Fitting a nanobody to a bacterial methyltransferase

The site on this bacterial methylated-DNA--protein-cysteine methyltransferase mixes greasy and charged chemistry. Valines and a leucine on a helical stretch lie among arginines, with aspartates on nearby loops, so a binder has to cover the nonpolar surface while accommodating the charges around it. The binder here is a nanobody, numbered sequentially along its chain, as is the target. All structures and changes in binding come from computation on predicted interfaces, and none is measured.

Target sequence: MAKRGEPNFRTRAVALVREIPVGRVMGYGQVSSALGVPGAARQVGYAMAALPPDTDVPWQRVIHSDGTLATKGDPVRVVVQRGLLQREGVEFFGDRIDMARFGWVPPPPER

Starting nanobody: DVQLVESGGGLVQPGGSLRLSCAASESIFSKSYMAWYRQGPGEQRELVAVIMYNGEAFYADSVKGRFTISRDNAKNMVYLLMSNLRPEDTAVYYCNRWGKDPWGQGTQVTVSS

Predicted starting complex, target first:
């Protein structure tokens, strides 16, 4: 019935997010799809929001699929996320990141 | 008891410097970022600077290169060193952790010749 040893969704989301290279980003829906759970973008968002403030997980690299940052609820996280991404060399045009240029697609599993 | 106490404001000439201090309760301070906000006359309160628990700092564009936020975790203190002050920096300065109540009384900074 239960699969022993399989990491839960949050643990798997964090593991994938750690793989996003410096200076690259993924959409929330892109993360959930890569985990085999398409349509779980909100759950990815909750997993990033649940991280401790001093986490070494690169949560800043997960954004909306349209290239914008989440601006609701916490202006501090927005300033921090923008600052972290800019330090990594990510460019903003207004409030939007060019996902064609800065988006990252995980490699397929080894054959 | 009051959990956020700002101090160190005053009257200063353009180009001058001030160091603001914020005493915060331990429960707020522990494992949390702290931030400075300011509110100028007739303006909305705006974020100025953020410091993470590990010491990483981030700034609004208007103050980058002139202001330095720091913290002393052992003393539950946050500081804002303001250099090269301009008249537009005139405001009441507040520290806070989430931009929510409760707020301290703030400390007035006035930059005028």
């Amino acid at each position: 019935m239960a699969k022993r040893g399989e990491p839960n969704f949050r643990t798997r989301a964090v593991a994938l997010v750690r793989e996003i290279p410096v200076g690259r980003v993924m959409g929330y829906g892109q993360v959930s799809s890569a985990l085999g759970v398409p349509g779980a973008a909100r759950q990815v968002g909750y997993a990033m929001a649940a991280l401790p403030p001093d986490t070494d997980v690169p949560w800043q690299r997960v954004i909306h699929s349209d290239g914008t940052l989440a601006t609701k609820g916490d202006p501090v996280r927005v300033v921090v996320q923008r600052g972290l991404l800019q330090r990594e060399g990510v460019e903003f045009f207004g409030d939007r990141i060019d996902m064609a240029r800065f988006g990252w697609v995980p490699p397929p599993p080894e054959r | 008891d009051v959990q956020l106490v700002e101090s160190g404001g005053g009257l200063v000439q353009p180009g001058g410097s001030l160091r603001l201090s914020c005493a915060a309760s331990e429960s707020i301070f522990s494992k949390s970022y702290m931030a400075w906000y300011r509110q100028g006359p007739g303006e909305q309160r705006e974020l100025v600077a953020v410091i993470m628990y590990n010491g990483e700092a981030f700034y609004a564009d208007s103050v980058k290169g002139r202001f330095t936020i720091s913290r002393d975790n052992a003393k539950n203190m946050v500081y804002l060193l303001m250099s090269n002050l301009r008249p537009e920096d005139t405001a009441v300065y507040y520290c806070n952790r989430w931009g929510k109540d409760p707020w301290g009384q703030g400390t007035q900074v006035t930059v005028s010749s």

At the start, the binder's framework residue Leu47 and CDR2 residues Val50 and Phe58 cover the target's helical stretch from Val76 to Arg87. The binder's Tyr33 hydrogen-bonds to the target's Asp74, its Met52 rests on Pro53, and its Glu56 and Ala57 both engage Arg87. Each round edits the incumbent, the best design so far, and is compared with it.

Round 1 puts methionine in place of Lys31 and isoleucine in place of Tyr33, both in CDR1, and glutamine in place of Ala57 in CDR2, leaving the binder's predicted hold on the target looser. Before the edits, Lys31 only grazes the target's Pro53, Tyr33 bonds to Asp74 and lies against Val76, and the backbone of Ala57 bonds to Arg87. The variant cannot be placed reliably on the target, so its contacts are unknown and no single edit can be blamed. The starting design stays.

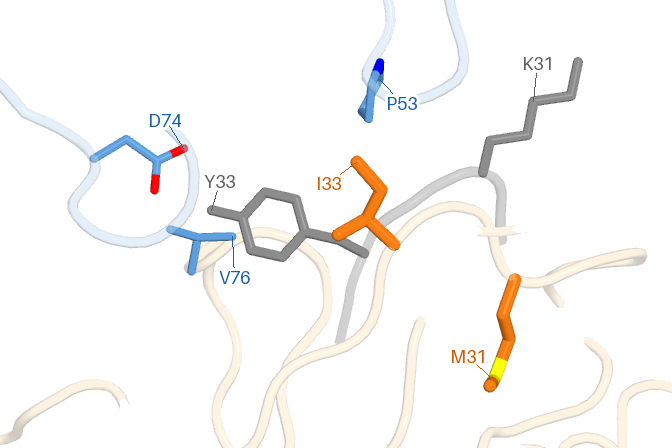
Isoleucine in place of Tyr33 and methionine in place of Lys31 near the target's Pro53, Asp74 and Val76, with old side chains gray, new ones orange and target residues blue. Dashes in these pictures mark polar contacts in a single prediction; the text follows the consensus of the predictions, so the two can differ.

In round 2, a quick look at histidine in place of Phe58 suggests that it hurts predicted binding. The phenyl ring spans the target's Val80, Gly83, Leu84 and Arg87, and with histidine there is no trustworthy pose. A smaller, more polar ring probably suits this largely nonpolar face less well. Phe58 stays.

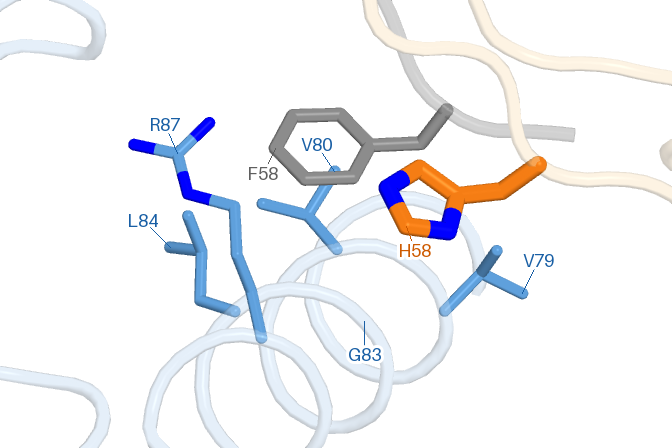
Histidine in place of Phe58, with the target's Val80, Gly83, Leu84 and Arg87.

Round 3 logs tryptophan in place of Tyr33, with predicted binding far better than the incumbent's. Tryptophan gives up the hydrogen bond to the target's Asp74, bonds to the backbone of Pro53 instead, and packs against Trp59 and Val80 as well as Val76. Elsewhere, the binder's Met52 gains contact with Val80 and Leu84, and its Trp98 with Val76. The indole seems to suit this spot by pairing a broad nonpolar face with a hydrogen-bond donor. Trp33 is carried forward.

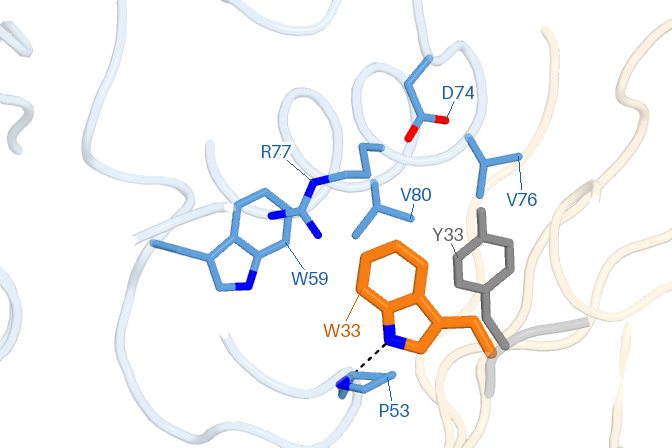
Tryptophan in place of Tyr33, with the target's Pro53, Trp59, Asp74, Val76 and Val80.

In round 4, modelled binding with tyrosine in place of Lys31 is worse than that of the incumbent. The lysine now lies against the target's Asp54, whereas tyrosine only brushes Asp54 and Pro53. A flexible, positive side chain may fit beside this acidic loop more easily than a rigid ring does. Lys31 remains.

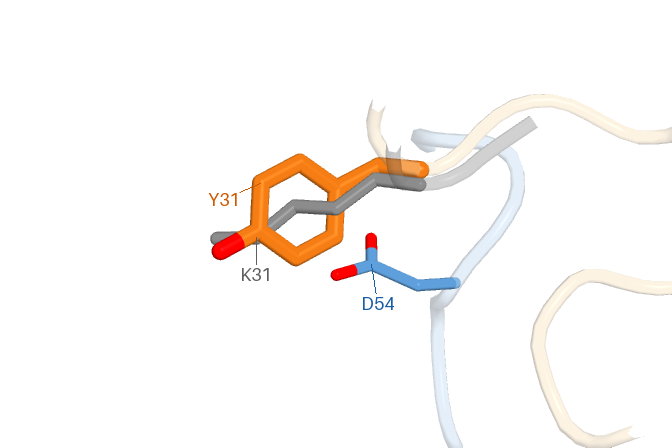
Tyrosine in place of Lys31, beside the target's Asp54.

Predicted affinity in round 5, with serine in place of Gly99 in CDR3, stands about level with the incumbent's. Glycine makes no lasting contact, while serine sits against the target's Asp74 and hydrogen-bonds to it through both backbone and side chain. These bonds may merely replace ones that the partners would make with water. The edit is not kept.

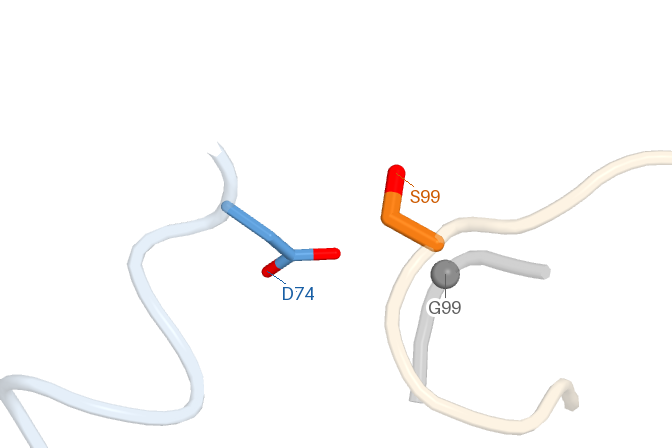
Serine in place of Gly99, beside the target's Asp74.

Round 6 puts phenylalanine in place of Glu56 in CDR2 and leaves the predicted hold tighter than the incumbent's. The salt bridge to the target's Arg87 goes, as does the backbone bond from the binder's Ala57 to that residue. In exchange, the ring packs against both Leu84 and Arg87. Arginine offers a hydrocarbon stem and a flat head as well as a charge, and covering it is apparently worth more here than pairing with it. Phe56 joins the incumbent.

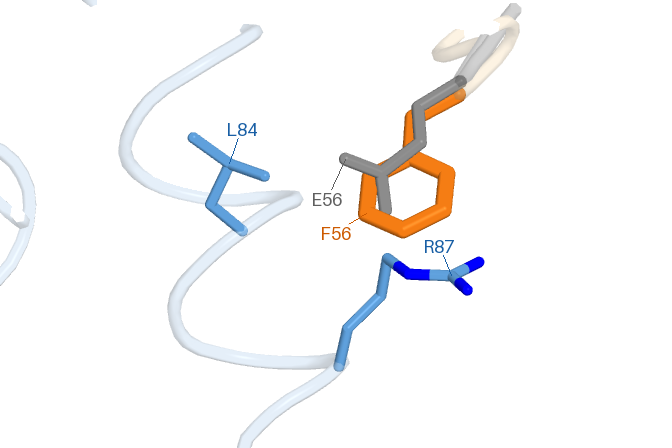
Phenylalanine in place of Glu56, with the target's Leu84 and Arg87.

A quick pass in round 7 on arginine in place of Lys31 finds it about neutral for predicted binding. Arginine keeps the contact with the target's Asp54 and adds a salt bridge. As with Ser99, an extra polar link brings no evident return, perhaps because water competes for both partners. The incumbent is unchanged.

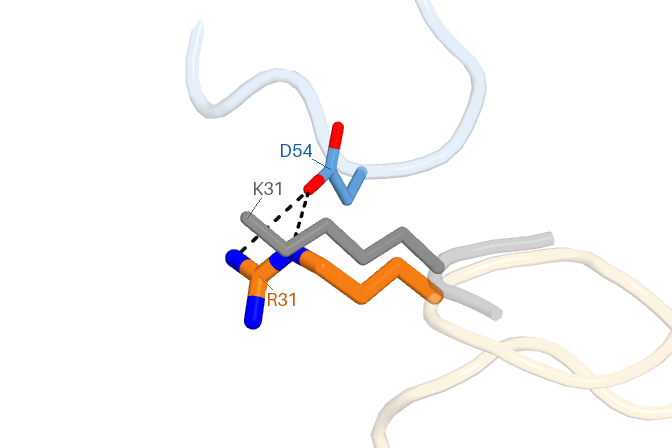
Arginine in place of Lys31, beside the target's Asp54.

Round 8 enters leucine in place of Lys31, valine in place of Phe56 and glycine in place of Tyr59, and the computed result is roughly equivalent to the incumbent. Leu31 only skims the target's Pro53 and Asp54, and Val56 keeps Arg87 but loses Leu84. The binder's position 59, in CDR2, hardly reaches Val79 with either residue. Meanwhile, the binder's Val50 picks up Val79 and its Tyr53 picks up Asp54. Losses and gains may cancel, but a charge at 31 and a ring at 56 look dispensable in this combination. None of the edits is kept.

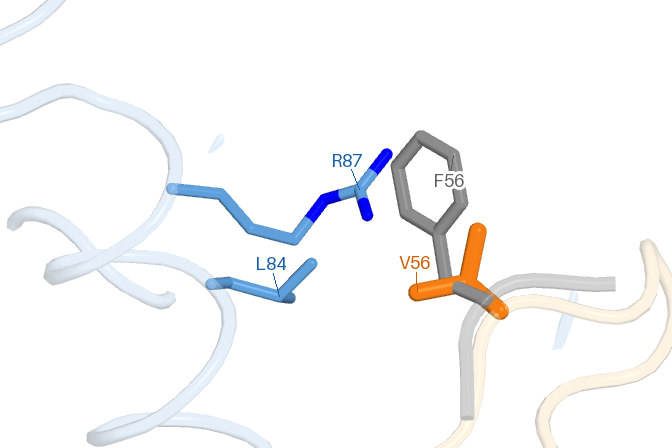
Valine in place of Phe56, with the target's Leu84 and Arg87.

In round 9, predicted binding with tyrosine in place of Phe56 is on par with that of the incumbent. The ring still covers the target's Leu84 and Arg87, and its hydroxyl adds a hydrogen bond to Arg87. The shared packing seems to be what counts. Phe56 stays.

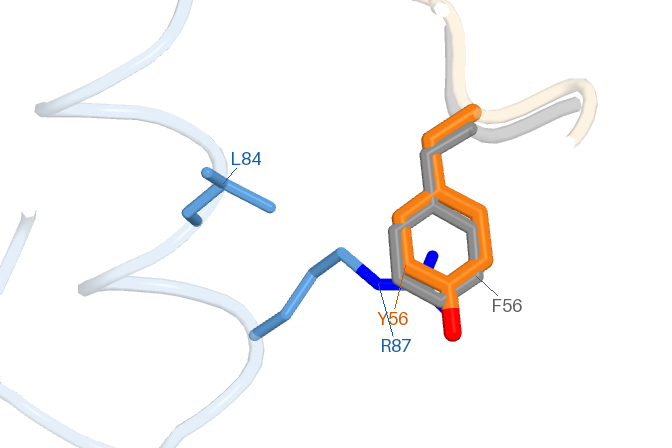
Tyrosine in place of Phe56, with the target's Leu84 and Arg87.

With leucine in place of Phe56 in round 10, expected affinity stands roughly level with the incumbent's. Leucine lies against the target's Arg87 without reaching Leu84. This single edit suggests that neither aromaticity nor the Leu84 contact is required at 56, provided a nonpolar side chain covers the arginine. The incumbent stands.

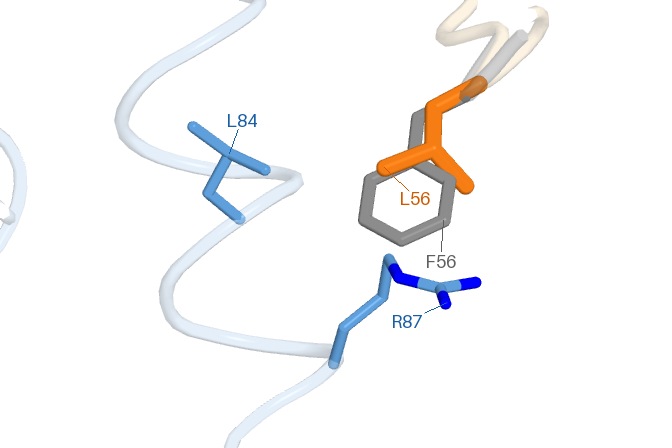
Leucine in place of Phe56, with the target's Leu84 and Arg87.

Round 11 tries glycine in place of Phe56, leaving the modelled hold much looser than the incumbent's. Position 56 loses the target's Leu84 and scarcely meets Arg87, and a new contact between the binder's Tyr53 and the target's Asp54 does not make up for it. Uncovering the arginine is the likely cost, and glycine may also make CDR2 more flexible. The edit is dropped.

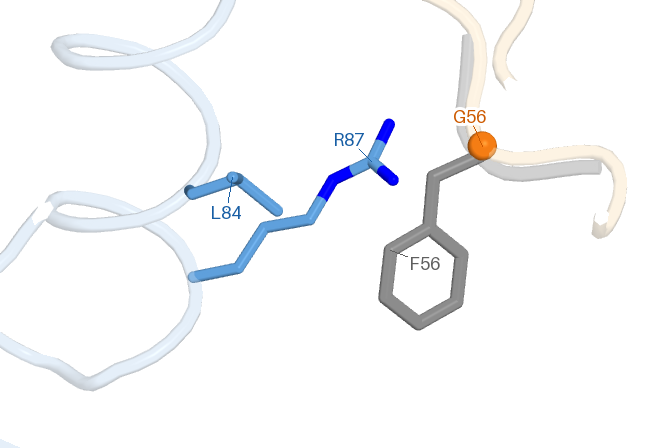
Glycine in place of Phe56, with the target's Leu84 and Arg87.

Round 12 combines arginine in place of Lys31, isoleucine in place of Phe56 and glutamate in place of Trp98 in CDR3, and at a glance the set helps predicted binding. Arg31 forms its salt bridge with the target's Asp54, and Ile56 packs on Arg87 without Leu84. Where Trp98 lay against Asp74 and Val76, Glu98 touches Pro53, and the binder's Tyr53 gains Asp54. Arg31 alone was neutral, as was the similar leucine at 56, which makes Glu98 a tempting explanation. It is never tested alone, however, so the credit belongs to the set. All three edits are carried forward.

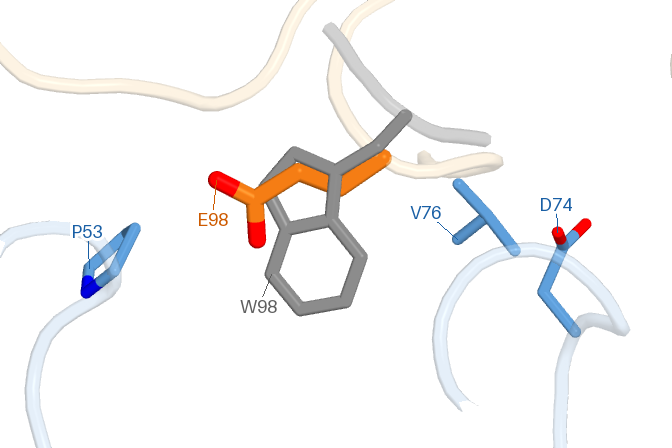
Glutamate in place of Trp98, with the target's Pro53, Asp74 and Val76.

The entry for round 13 is leucine in place of Ser32 in CDR1, with computed binding better than the incumbent's. Both residues make only glancing contact with the target's Pro53, and the one addition is that the binder's Glu98 now packs against Val76. The direct contacts do not explain the gain, though leucine might help settle the loop that carries Trp33. Leu32 is kept.

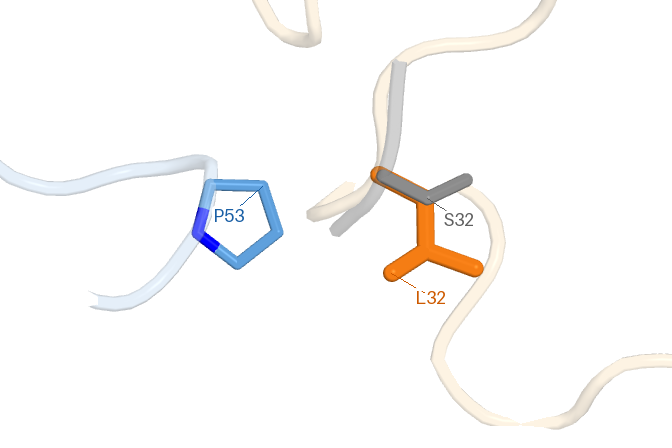
Leucine in place of Ser32, near the target's Pro53.

In round 14, predicted binding with phenylalanine in place of Trp33 is far worse than that of the incumbent. Tryptophan here bonds to the backbone of the target's Pro53 and packs against Pro53, Trp59 and Val80. Phenylalanine keeps Val80 but otherwise lies against Val76 and Arg77. The binder's Leu32 gains Pro53, while its Glu98 loses Val76. A ring alone appears insufficient: like the original tyrosine, phenylalanine misses both Trp59 and the backbone bond. Trp33 stays.

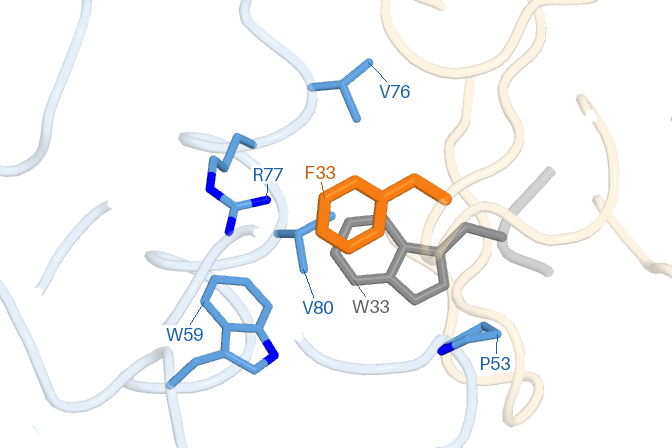
Phenylalanine in place of Trp33, with the target's Pro53, Trp59, Val76, Arg77 and Val80.

Round 15 edits CDR2 with methionine in place of Tyr53, valine in place of Ile56 and tyrosine in place of Phe58, and predicted affinity falls far below the incumbent's. The original residues cover the target's Asp54, Arg87 and the face from Val80 to Arg87, respectively, but the variant yields no dependable pose. Valine at 56 was tolerated in round 8 and a polar ring at 58 fared poorly in round 2, so Tyr58 is a suspect, although Met53 cannot be excluded. The set is discarded.

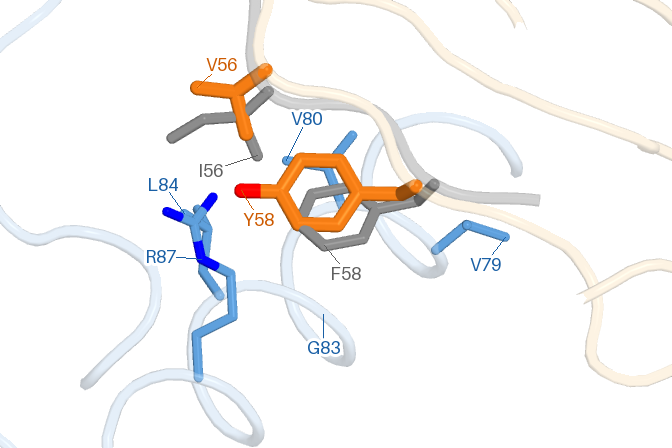
Tyrosine in place of Phe58 and valine in place of Ile56, with the target's Val80, Gly83, Leu84 and Arg87.

In round 16, alanine in place of Ile56 leaves the expected hold looser than the incumbent's. The methyl group hardly reaches the target's Arg87. The binder's Ala57 regains its backbone bond to Arg87, Trp33 touches Arg77, and Glu98 forms a salt bridge with Arg77, yet these additions do not compensate. Together with glycine, alanine suggests that position 56 needs some bulk. Ile56 remains.

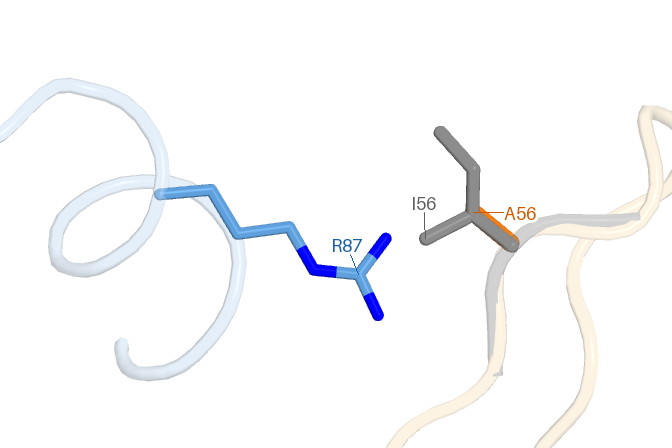
Alanine in place of Ile56, beside the target's Arg87.

A quick pass in round 17 on isoleucine in place of Trp33, aspartate in place of Ile56 and tyrosine in place of Glu98 indicates severe harm to predicted binding. Ile33 merely grazes the target's Pro53 and Val76, Asp56 trades packing on Arg87 for a salt bridge, and Tyr98 loses Val76 without finding a steady partner. The binder's Tyr53 gains Pro53 and a bond to the Asp54 backbone, and Ala57 bonds to Arg87. However, Arg31 loses its packing on Asp54, and the framework's Tyr37 loses its hydrogen bond and packing with Asp74. The result fits the earlier preferences at 33 and 56 without separating them. Nothing is kept.

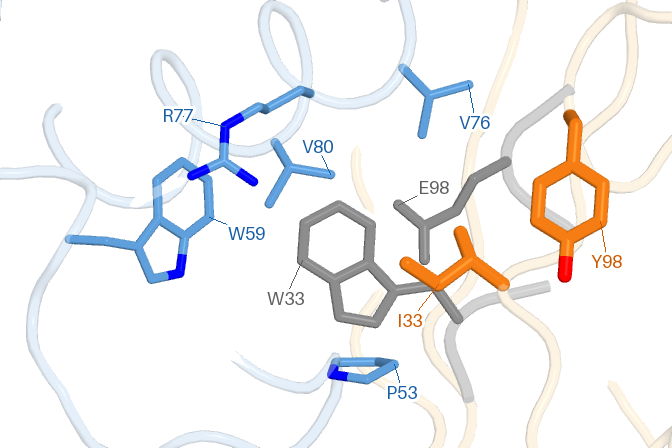
Isoleucine in place of Trp33 and tyrosine in place of Glu98, with the target's Pro53, Trp59, Val76 and Val80.

Round 18 logs lysine in place of Arg31, glycine in place of Leu32 and glutamine in place of Gly99, with computed binding far worse than the incumbent's. Lys31 still touches the target's Asp54 but lacks the salt bridge, Gly32 stays at the fringe of Pro53, and Gln99 adds a backbone bond to Asp74. The binder's Trp33 gains Val76, but Tyr37, Met52 and Tyr53 lose their packing on Asp74, Val80 and Asp54, respectively. Lysine and arginine were comparable in round 7 and leucine helped in round 13, so Gly32 is a plausible cause, though it is not isolated. The incumbent stands.

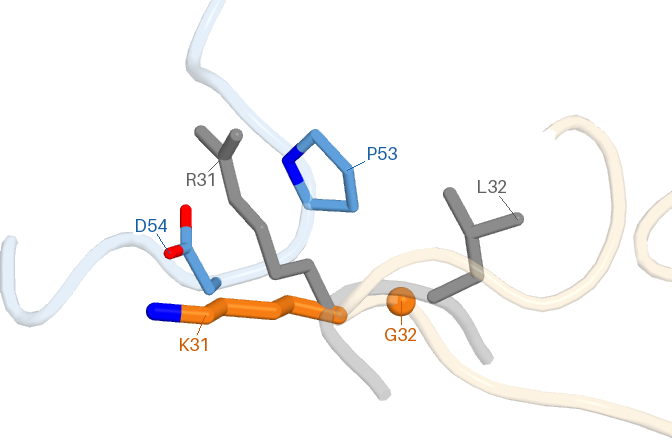
Lysine in place of Arg31 and glycine in place of Leu32, with the target's Pro53 and Asp54.

The best design overall is the one from round 13. It differs from the start by Arg31, Leu32, Trp33, Ile56 and Glu98, is predicted to bind far better, and has a confidently modelled interface.

Final nanobody: DVQLVESGGGLVQPGGSLRLSCAASESIFSRLWMAWYRQGPGEQRELVAVIMYNGIAFYADSVKGRFTISRDNAKNMVYLLMSNLRPEDTAVYYCNREGKDPWGQGTQVTVSS

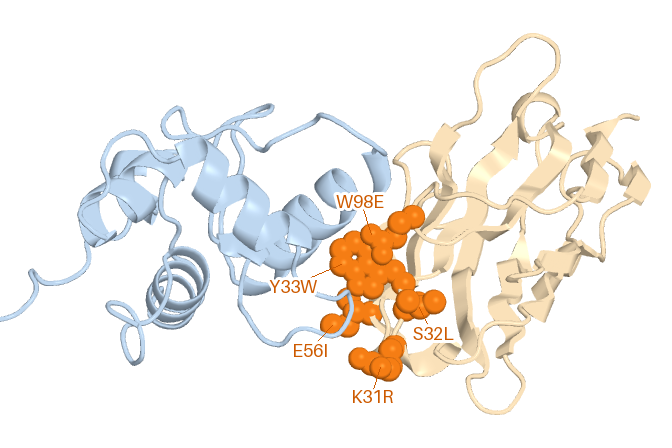
The whole final complex, with the target pale blue, the binder pale orange and the side chains that differ from the start as orange spheres.

For this target, the predictions favor nonpolar coverage of the helical face, with tryptophan at binder position 33 reaching the target's Pro53 backbone, Trp59 and Val80. They favor phenylalanine at 58 across Val80, Gly83, Leu84 and Arg87, and a medium or large hydrophobic side chain at 56 against Arg87. The binder's Leu47, Val50 and Met52 complete that surface and its Tyr37 bonds to Asp74, though none of these is varied. Leucine is favored at 32 despite little direct contact, lysine or arginine suits 31 beside Asp54, and glutamate at 98 is supported only as part of a set. The predictions argue against smaller residues at 33, histidine and possibly tyrosine at 58, glycine, alanine or an acid at 56, and tyrosine at 31. They give little reward for hydrogen bonds or salt bridges added at the edges of the site, and argue against trading packing for them.